# Substitutions in an antibody Fv against a Peribacillus POTRA domain-containing protein

The target is a POTRA domain-containing protein from Peribacillus: MNINLEVTLLVNETQVLQKGVFPVNNSRFKENPNKEVALVTSEWIKQLRKKSGFFYEAQIVKVSYDNNEITDIIMESMFFRS

The starting Fv, numbered sequentially along each chain: VH: DVQLQESGPSLVKPSQTLSLTCSVTGDSSNETAYSWIRKFPGNRLEYMGYVDINGQDDYNPSLKSRISITRDTSKNQYYLDLNSVTTEDTATYYCANNLGKYWGQGTLVTVSA VL: DIVLTQSPATLSVTPGNSVSLSCRASQSSFSARHWYQQKSHESPRLLIKYLIKRASGIPSRFRGRGRGTRFRLSINSVETEDFGMYFCQQLSNDNVTFGGGTKLEIK

Predicted complex (target, then binder):
Amino acid sequence: MNINLEVTLLVNETQVLQKGVFPVNNSRFKENPNKEVALVTSEWIKQLRKKSGFFYEAQIVKVSYDNNEITDIIMESMFFRS
Amino acid sequence: DVQLQESGPSLVKPSQTLSLTCSVTGDSSNETAYSWIRKFPGNRLEYMGYVDINGQDDYNPSLKSRISITRDTSKNQYYLDLNSVTTEDTATYYCANNLGKYWGQGTLVTVSA
Amino acid sequence: DIVLTQSPATLSVTPGNSVSLSCRASQSSFSARHWYQQKSHESPRLLIKYLIKRASGIPSRFRGRGRGTRFRLSINSVETEDFGMYFCQQLSNDNVTFGGGTKLEIK
């Protein structure tokens, strides 16, 4: 199944929304949705950093999946995945 | 709520291994990971590294050759080992959750001959 | 490493006045930015997370802002319990650093 991820960034005092639709592993999502979403989000943030010629100066403000704010959950998990 | 407590020796000799324990009460979440941070004389803070719920770790590159952070999930304890210490490792050592919402009281470790 | 430079090193203020603390990153980053307070004989306390969001239980007189490599903590109408050290932090995937601190003291 797919989830809708949204990351709100602050770039030169302007909030910029990044959106993406990502597949999740159905078994892992049912077992622990926060863990699976954190994994998918962490990989996406890595991709955004690689393509960051435009976003090399950006500050993470908010992360949501399917309209649920998960910023704290993701930030706990992101450092675990580096 | 969540409470963290550092414990270990307050005095370590140069070249020895500094070993500290962080005991966590009130938190049973499998989604939480814990970090070690130290504060040097003169109020400079340094992030040392973390360990996650799966036992995976990541370290400050400046310490990577001599640091180990581990977890015992059955005891809800987190461990810092810092090898080959010098007097420059004298600091107050804190454990904290990765969000930085909960911190231990800190423990002063002095490295002296 | 990304070096965070805090200024001023010491800020003297009379209670009731407002202040602004500055933190500058040595380079651009895709990161999160936080502020901590540390009073004498206490552990650090998270004040502002993700650049602008107050942590739970933090009074509305604390506000975070940022632009480019520079970010700031404002304290409107400083109260006597606000005196102490303030540290900025930045978190990128493999690089977590703190600023050198600003001491907020009574004038």

All structures and binding outcomes here are computational estimates, and none has been measured.

## Round 1: light p.Asn93Thr

Threonine at this CDR-L3 position is predicted to be harmless but no help. Light Asn93 rests against target Arg49 and Ser82, whereas threonine hydrogen-bonds to Arg49, apparently an even trade. The starting design remains the running best.

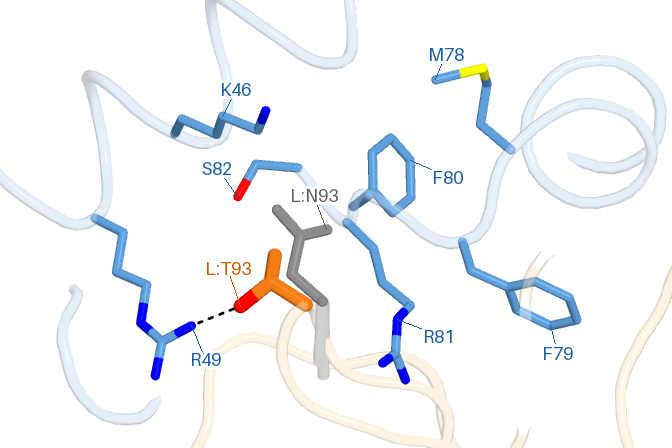
Light p.Asn93Thr near target Arg49 and Ser82, with the old side chain gray, the new one orange and target residues blue. Only one of the repeated predictions is pictured each time, with dashes for its possible hydrogen bonds; the text counts only contacts that most of the models share.

## Round 2: heavy p.Ala33Leu and light p.Leu91Ile

With these CDR-H1 and CDR-L3 substitutions the modelled interface improves, and both are kept. Heavy Leu33 reaches target Phe80, where alanine has no steady contact, and light Ile91 adds Phe80 while retaining target Phe79. Covering these aromatic rings probably helps, though neither substitution can be credited alone.

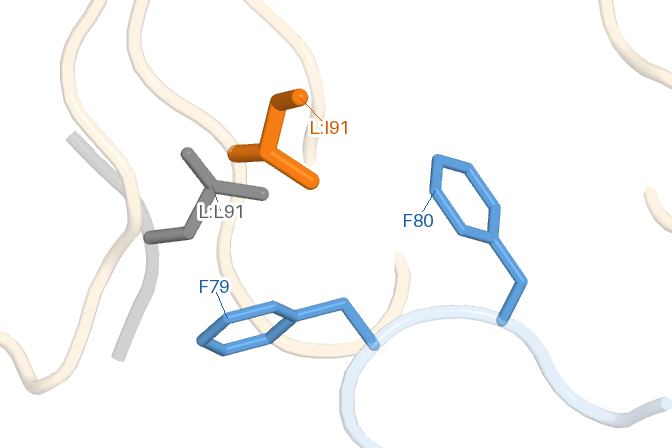
Light p.Leu91Ile with target Phe79 and Phe80.

## Round 3: light p.Tyr50His and light p.Ile91Val

This CDR-L2 and CDR-L3 pair ranks worse and is dropped. In the running best, light Tyr50 lies against target Val61, Thr71, Asp72 and Met75 and hydrogen-bonds to Asp72, while light Ile91 covers target Phe79 and Phe80. Smaller side chains may fill these sites poorly, but the variant cannot be placed reliably enough to tell.

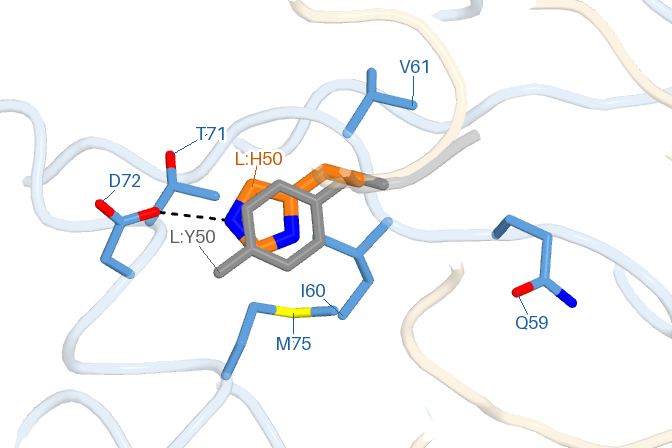
Light p.Tyr50His with target Val61, Thr71, Asp72 and Met75.

## Round 4: heavy p.Asn98Val

Valine here in CDR-H3 is predicted to stabilize the complex greatly and joins the running best. Asparagine touches only target Glu76, while valine also meets Phe80. A nonpolar side chain plausibly suits that helical phenylalanine better than an amide, which is costly to remove from water.

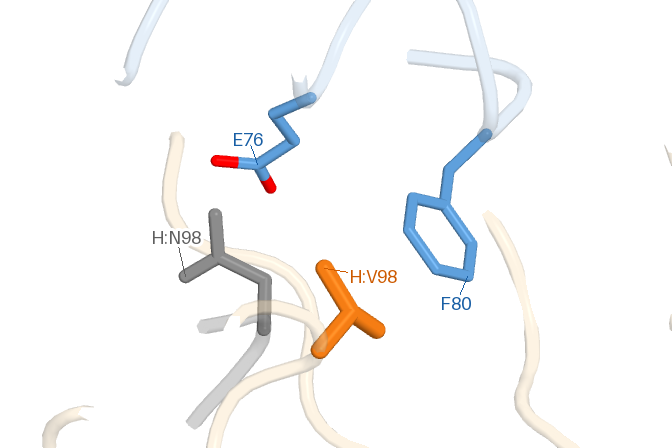
Heavy p.Asn98Val with target Glu76 and Phe80.

## Round 5: light p.Phe30Ile

This CDR-L1 substitution ranks better and is carried forward. Phenylalanine contacts target Ile45, Ile60, Met78 and Phe79; isoleucine instead lies along target helix residues Ile45, Lys46 and Arg49. Light Ser28 and the Ser29 backbone gain hydrogen bonds to target Arg49 and Gln59 respectively, suggesting that the smaller residue lets the loop settle.

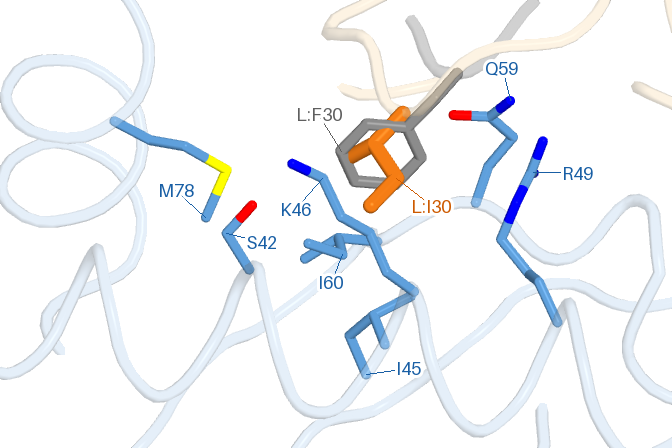
Light p.Phe30Ile with target Ile45, Lys46, Arg49 and Ile60.

## Round 6: light p.Ala32Leu

With leucine at this CDR-L1 position the modelled interface deteriorates sharply, so alanine stays. Alanine just grazes target Met75 and Phe79. Leucine presses against target Ile60 and Met75, but the binder shifts and loses hydrogen bonds to target Arg49 and the Arg81 backbone. There seems to be too little room for it.

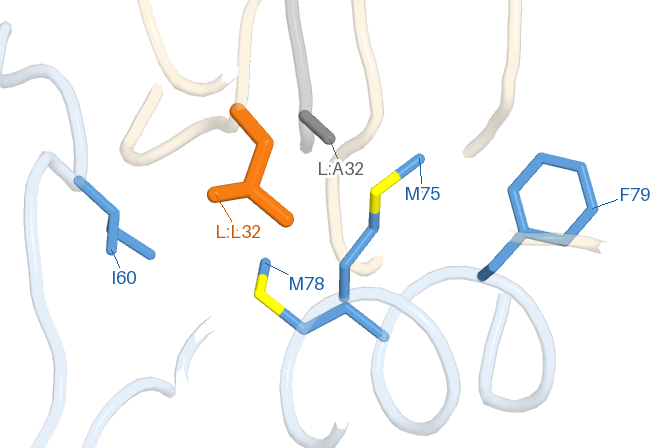
Light p.Ala32Leu with target Ile60, Met75 and Phe79.

## Round 7: heavy p.Leu99Val

Shortening this CDR-H3 residue is predicted to be very harmful and is not kept. Leucine spans target Asp72 and Glu76, a helical turn apart, while valine reaches only Glu76. The position appears to need the extra length.

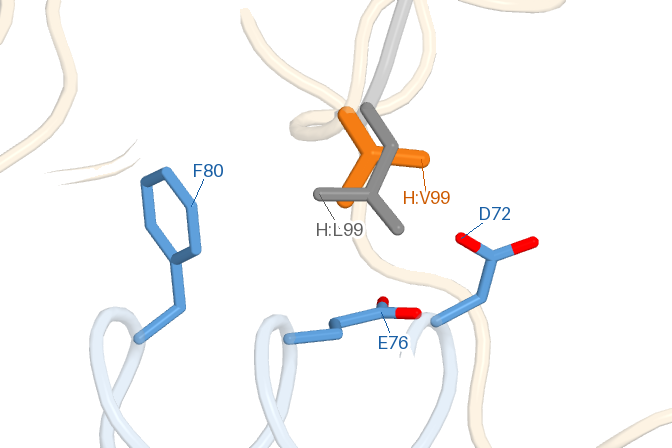
Heavy p.Leu99Val with target Asp72, Glu76 and Phe80.

## Round 8: light p.Ser31Val

Valine at this CDR-L1 site ranks worse, and serine remains. The backbone hydrogen bond to target Gln59 survives and valine adds contact with target Phe79, but light Ser28 and Ser29 lose their bonds to target Arg49 and Gln59. Branching may disturb the loop more than new bonds from light Arg33 to target Gln59 can repay.

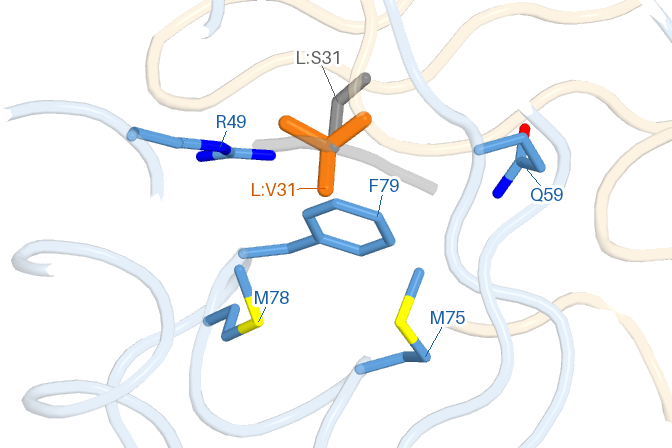
Light p.Ser31Val with target Arg49, Gln59 and Phe79.

## Round 9: light p.Ser28His

This CDR-L1 substitution is predicted to destabilize the complex severely and is discarded. Serine hydrogen-bonds to target Arg49 and Glu57, whereas histidine merely leans on Glu57, and light Ile30 loses target Lys46. The ring probably cannot reproduce the small hydroxyl's bonding geometry.

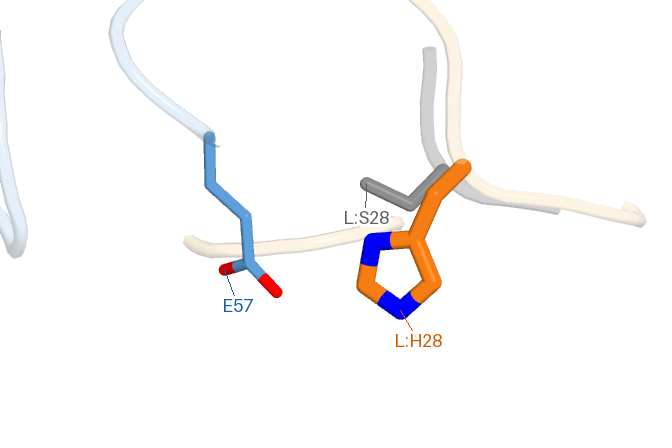
Light p.Ser28His with target Glu57, the old binder overlaid on the new pose.

## Round 10: light p.Val96Glu

Glutamate at this CDR-L3 position ranks far worse, leaving the running best unchanged. Valine sits against target Phe80, while glutamate finds no lasting partner. The binder shifts, and heavy Tyr50 loses target Phe80 and Arg81. A charge is likely unwelcome in this nonpolar cluster.

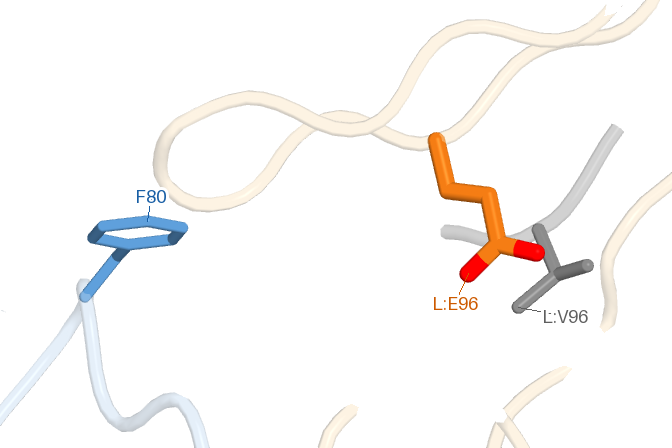
Light p.Val96Glu with target Phe80.

## Round 11: heavy p.Asp57Leu and light p.Tyr50Phe

Together, these CDR-H2 and CDR-L2 substitutions are predicted to be very harmful, and neither is kept. Heavy Asp57 only brushes target Arg81, and leucine makes no steady contact. Light Phe50 loses target Val61 and the hydrogen bond to target Asp72. The missing hydroxyl is a plausible cause, but this round cannot separate the two changes.

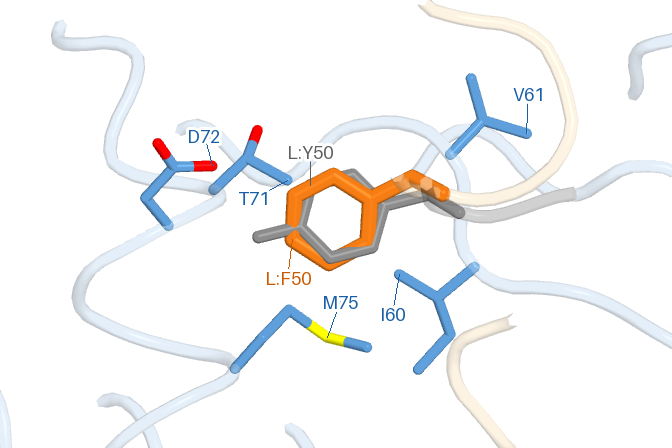
Light p.Tyr50Phe with target Val61, Thr71, Asp72 and Met75.

## Round 12: light p.Ser28Gly

With glycine here in CDR-L1 the modelled interface deteriorates, so serine is retained. The hydrogen bonds to target Arg49 and Glu57 disappear, leaving a faint touch on Glu57. Since histidine also ranks worse, the site seems to favor a small polar side chain.

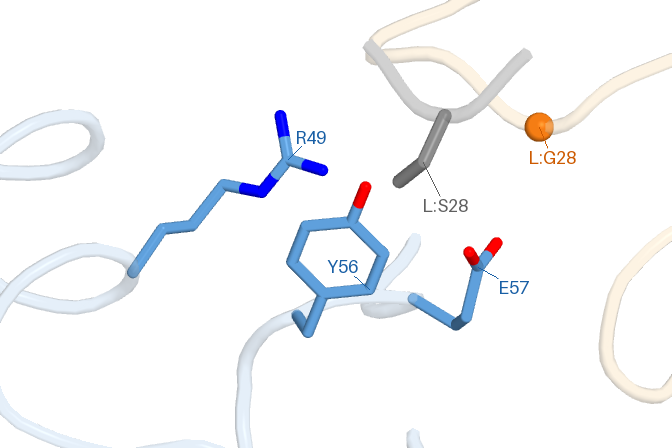
Light p.Ser28Gly with target Arg49, Tyr56 and Glu57.

## Round 13: light p.Tyr50Phe

On its own, this CDR-L2 substitution ranks far worse and is dropped. The ring still meets target Thr71, Asp72 and Met75, but the Asp72 hydrogen bond and Val61 contact go, and CDR-L1 loses contacts with target Ile45 and Lys46. Removing the hydroxyl is thus enough for a large predicted penalty, perhaps because it anchors the light chain.

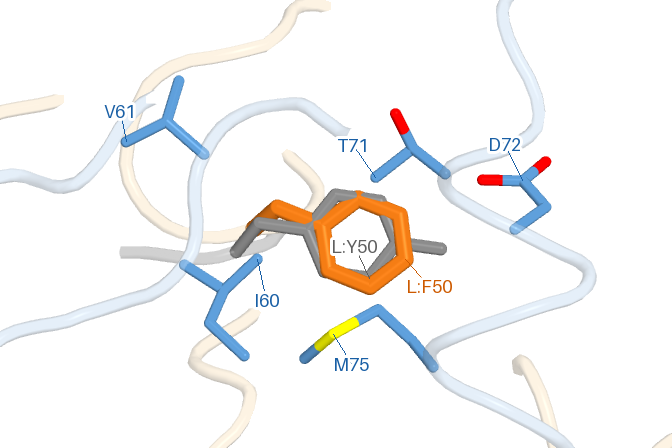
Light p.Tyr50Phe with target Val61, Asp72 and Met75.

## Round 14: heavy p.Leu33Arg and light p.Ile91Lys

Placing these positive charges in CDR-H1 and CDR-L3 is predicted to destabilize the complex greatly, and both are rejected. Heavy Leu33, now against target Glu76 and Ser82, gives way to an arginine that bonds to the Glu76 backbone but loses Ser82. Light Lys91 keeps target Phe79 and loses Phe80. Charge near these rings may be costly, though each substitution's share is unknown.

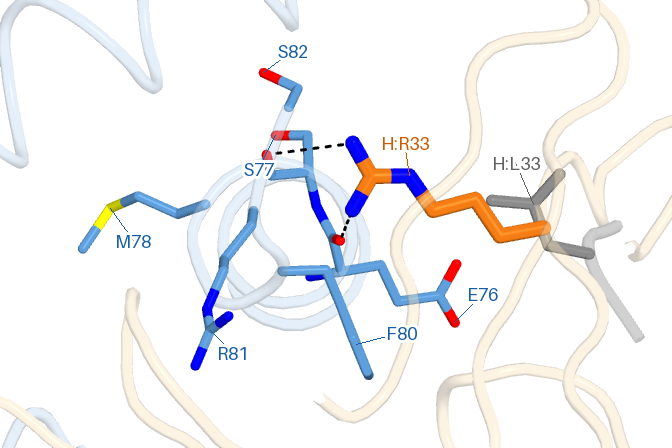
Heavy p.Leu33Arg with target Glu76, Phe80 and Ser82.

## Round 15: heavy p.Asp57Glu and light p.Lys53Gly

This CDR-H2 and CDR-L2 pair is predicted to be helpful and enters the running best. Heavy Asp57's glancing contact with target Arg81 and light Lys53's salt bridge to target Glu69 both vanish, and neither new residue steadily touches the target. Light Ser28 now bonds to target Arg49 through its backbone. These contacts do not explain the gain.

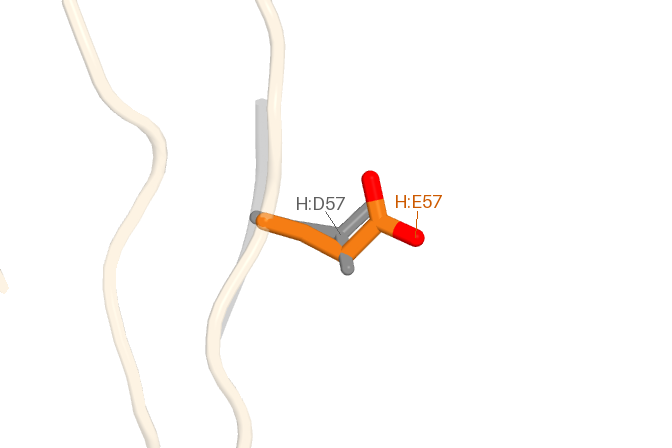
Heavy p.Asp57Glu, with no target residue near enough to draw.

## Round 16: light p.Ser31Ala and light p.Leu51Thr

These CDR-L1 and CDR-L2 substitutions rank level with the running best and are not adopted. Light Ala31 preserves the backbone hydrogen bond to target Gln59, which needs no hydroxyl. Light Thr51 keeps leucine's contact with target Leu10 but gives up Gln59, with no evident net cost.

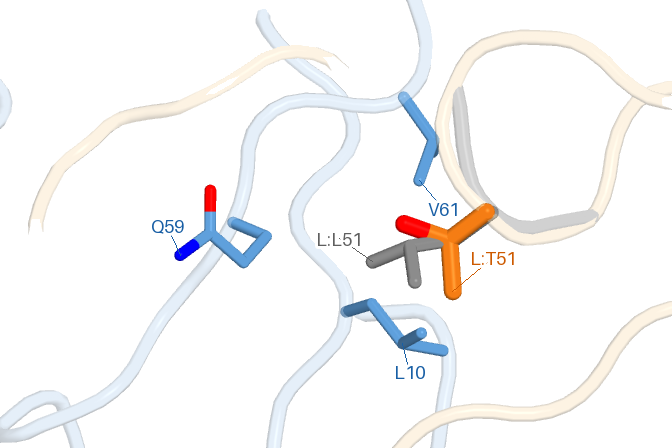
Light p.Leu51Thr with target Leu10, Gln59 and Val61.

## Round 17: heavy p.Ile53Tyr and light p.Leu51Thr

This CDR-H2 and CDR-L2 pair is predicted to be neutral, so the running best stands. Heavy Ile53 scarcely reaches target Arg81, whereas tyrosine hydrogen-bonds to target Glu76 and rests on Ser82. Light Thr51 again loses target Gln59. The effects may cancel, or both may be small.

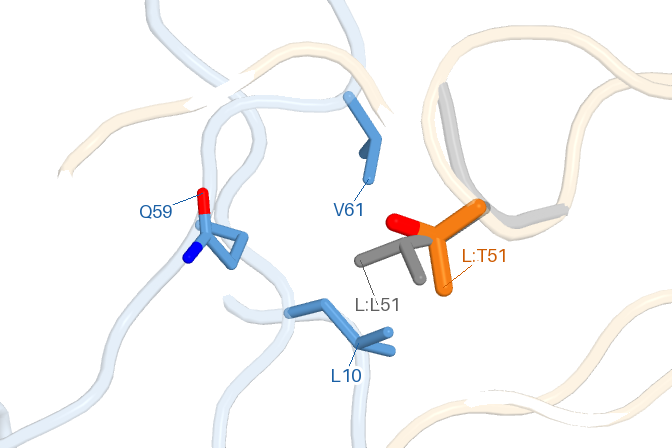
Light p.Leu51Thr beside target Leu10, Gln59 and Val61.

## Round 18: light p.Ile52Asn

With asparagine at this CDR-L2 position the modelled interface deteriorates severely, and isoleucine stays. Isoleucine covers the target strand residues Leu10, Gln15 and Val61; asparagine only skims the last two, and CDR-L1 loses backbone bonds to target Arg49 and Gln59. An amide is probably a poor match for this largely nonpolar patch.

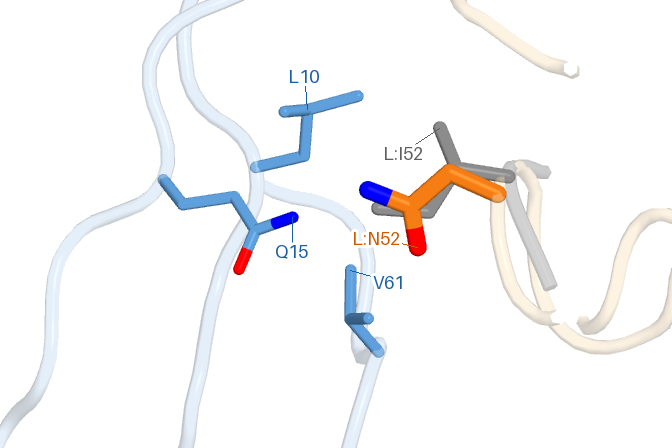
Light p.Ile52Asn with target Leu10, Gln15 and Val61.

## The final design

The overall best carries heavy p.Ala33Leu, p.Asp57Glu and p.Asn98Val with light p.Phe30Ile, p.Lys53Gly and p.Leu91Ile. It ranks far better than the start, and its interface is confidently predicted.

Final sequence: VH: DVQLQESGPSLVKPSQTLSLTCSVTGDSSNETLYSWIRKFPGNRLEYMGYVDINGQEDYNPSLKSRISITRDTSKNQYYLDLNSVTTEDTATYYCANVLGKYWGQGTLVTVSA VL: DIVLTQSPATLSVTPGNSVSLSCRASQSSISARHWYQQKSHESPRLLIKYLIGRASGIPSRFRGRGRGTRFRLSINSVETEDFGMYFCQQISNDNVTFGGGTKLEIK

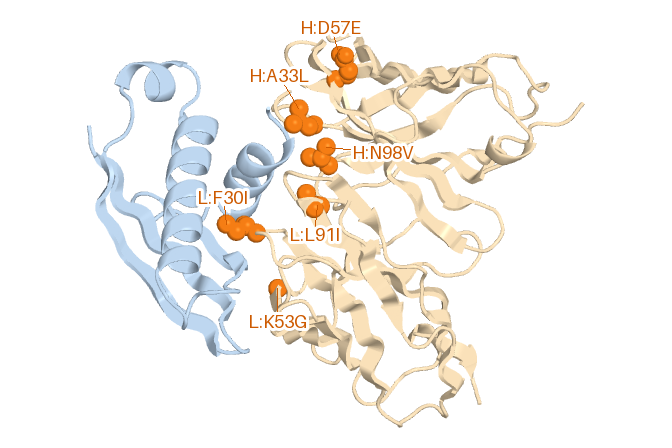
The final complex, with the target pale blue, the binder pale orange and side chains that differ from the start as orange spheres.

## What this target wants from a binder

The predictions favor nonpolar cover along the target's helical surface from Asp72 to Phe80, supplied by heavy Leu33, Tyr50, Val98 and Leu99 and light Ile91 and Val96. They also favor tyrosine at light 50, with its hydrogen bond to target Asp72, and isoleucine at light 52 over target Leu10 and Val61. In CDR-L1 they prefer isoleucine at 30, serine at 28 and small residues at 31 and 32, with the loop backbone bonding to target Arg49 and Gln59. Light 51 appears to tolerate threonine.

The models argue against introducing charge around target Phe79 and Phe80, adding bulk at light 28, 31 or 32, shortening heavy Leu99, making light 52 polar, or removing the hydroxyl of light Tyr50 or the side chain of light Ser28.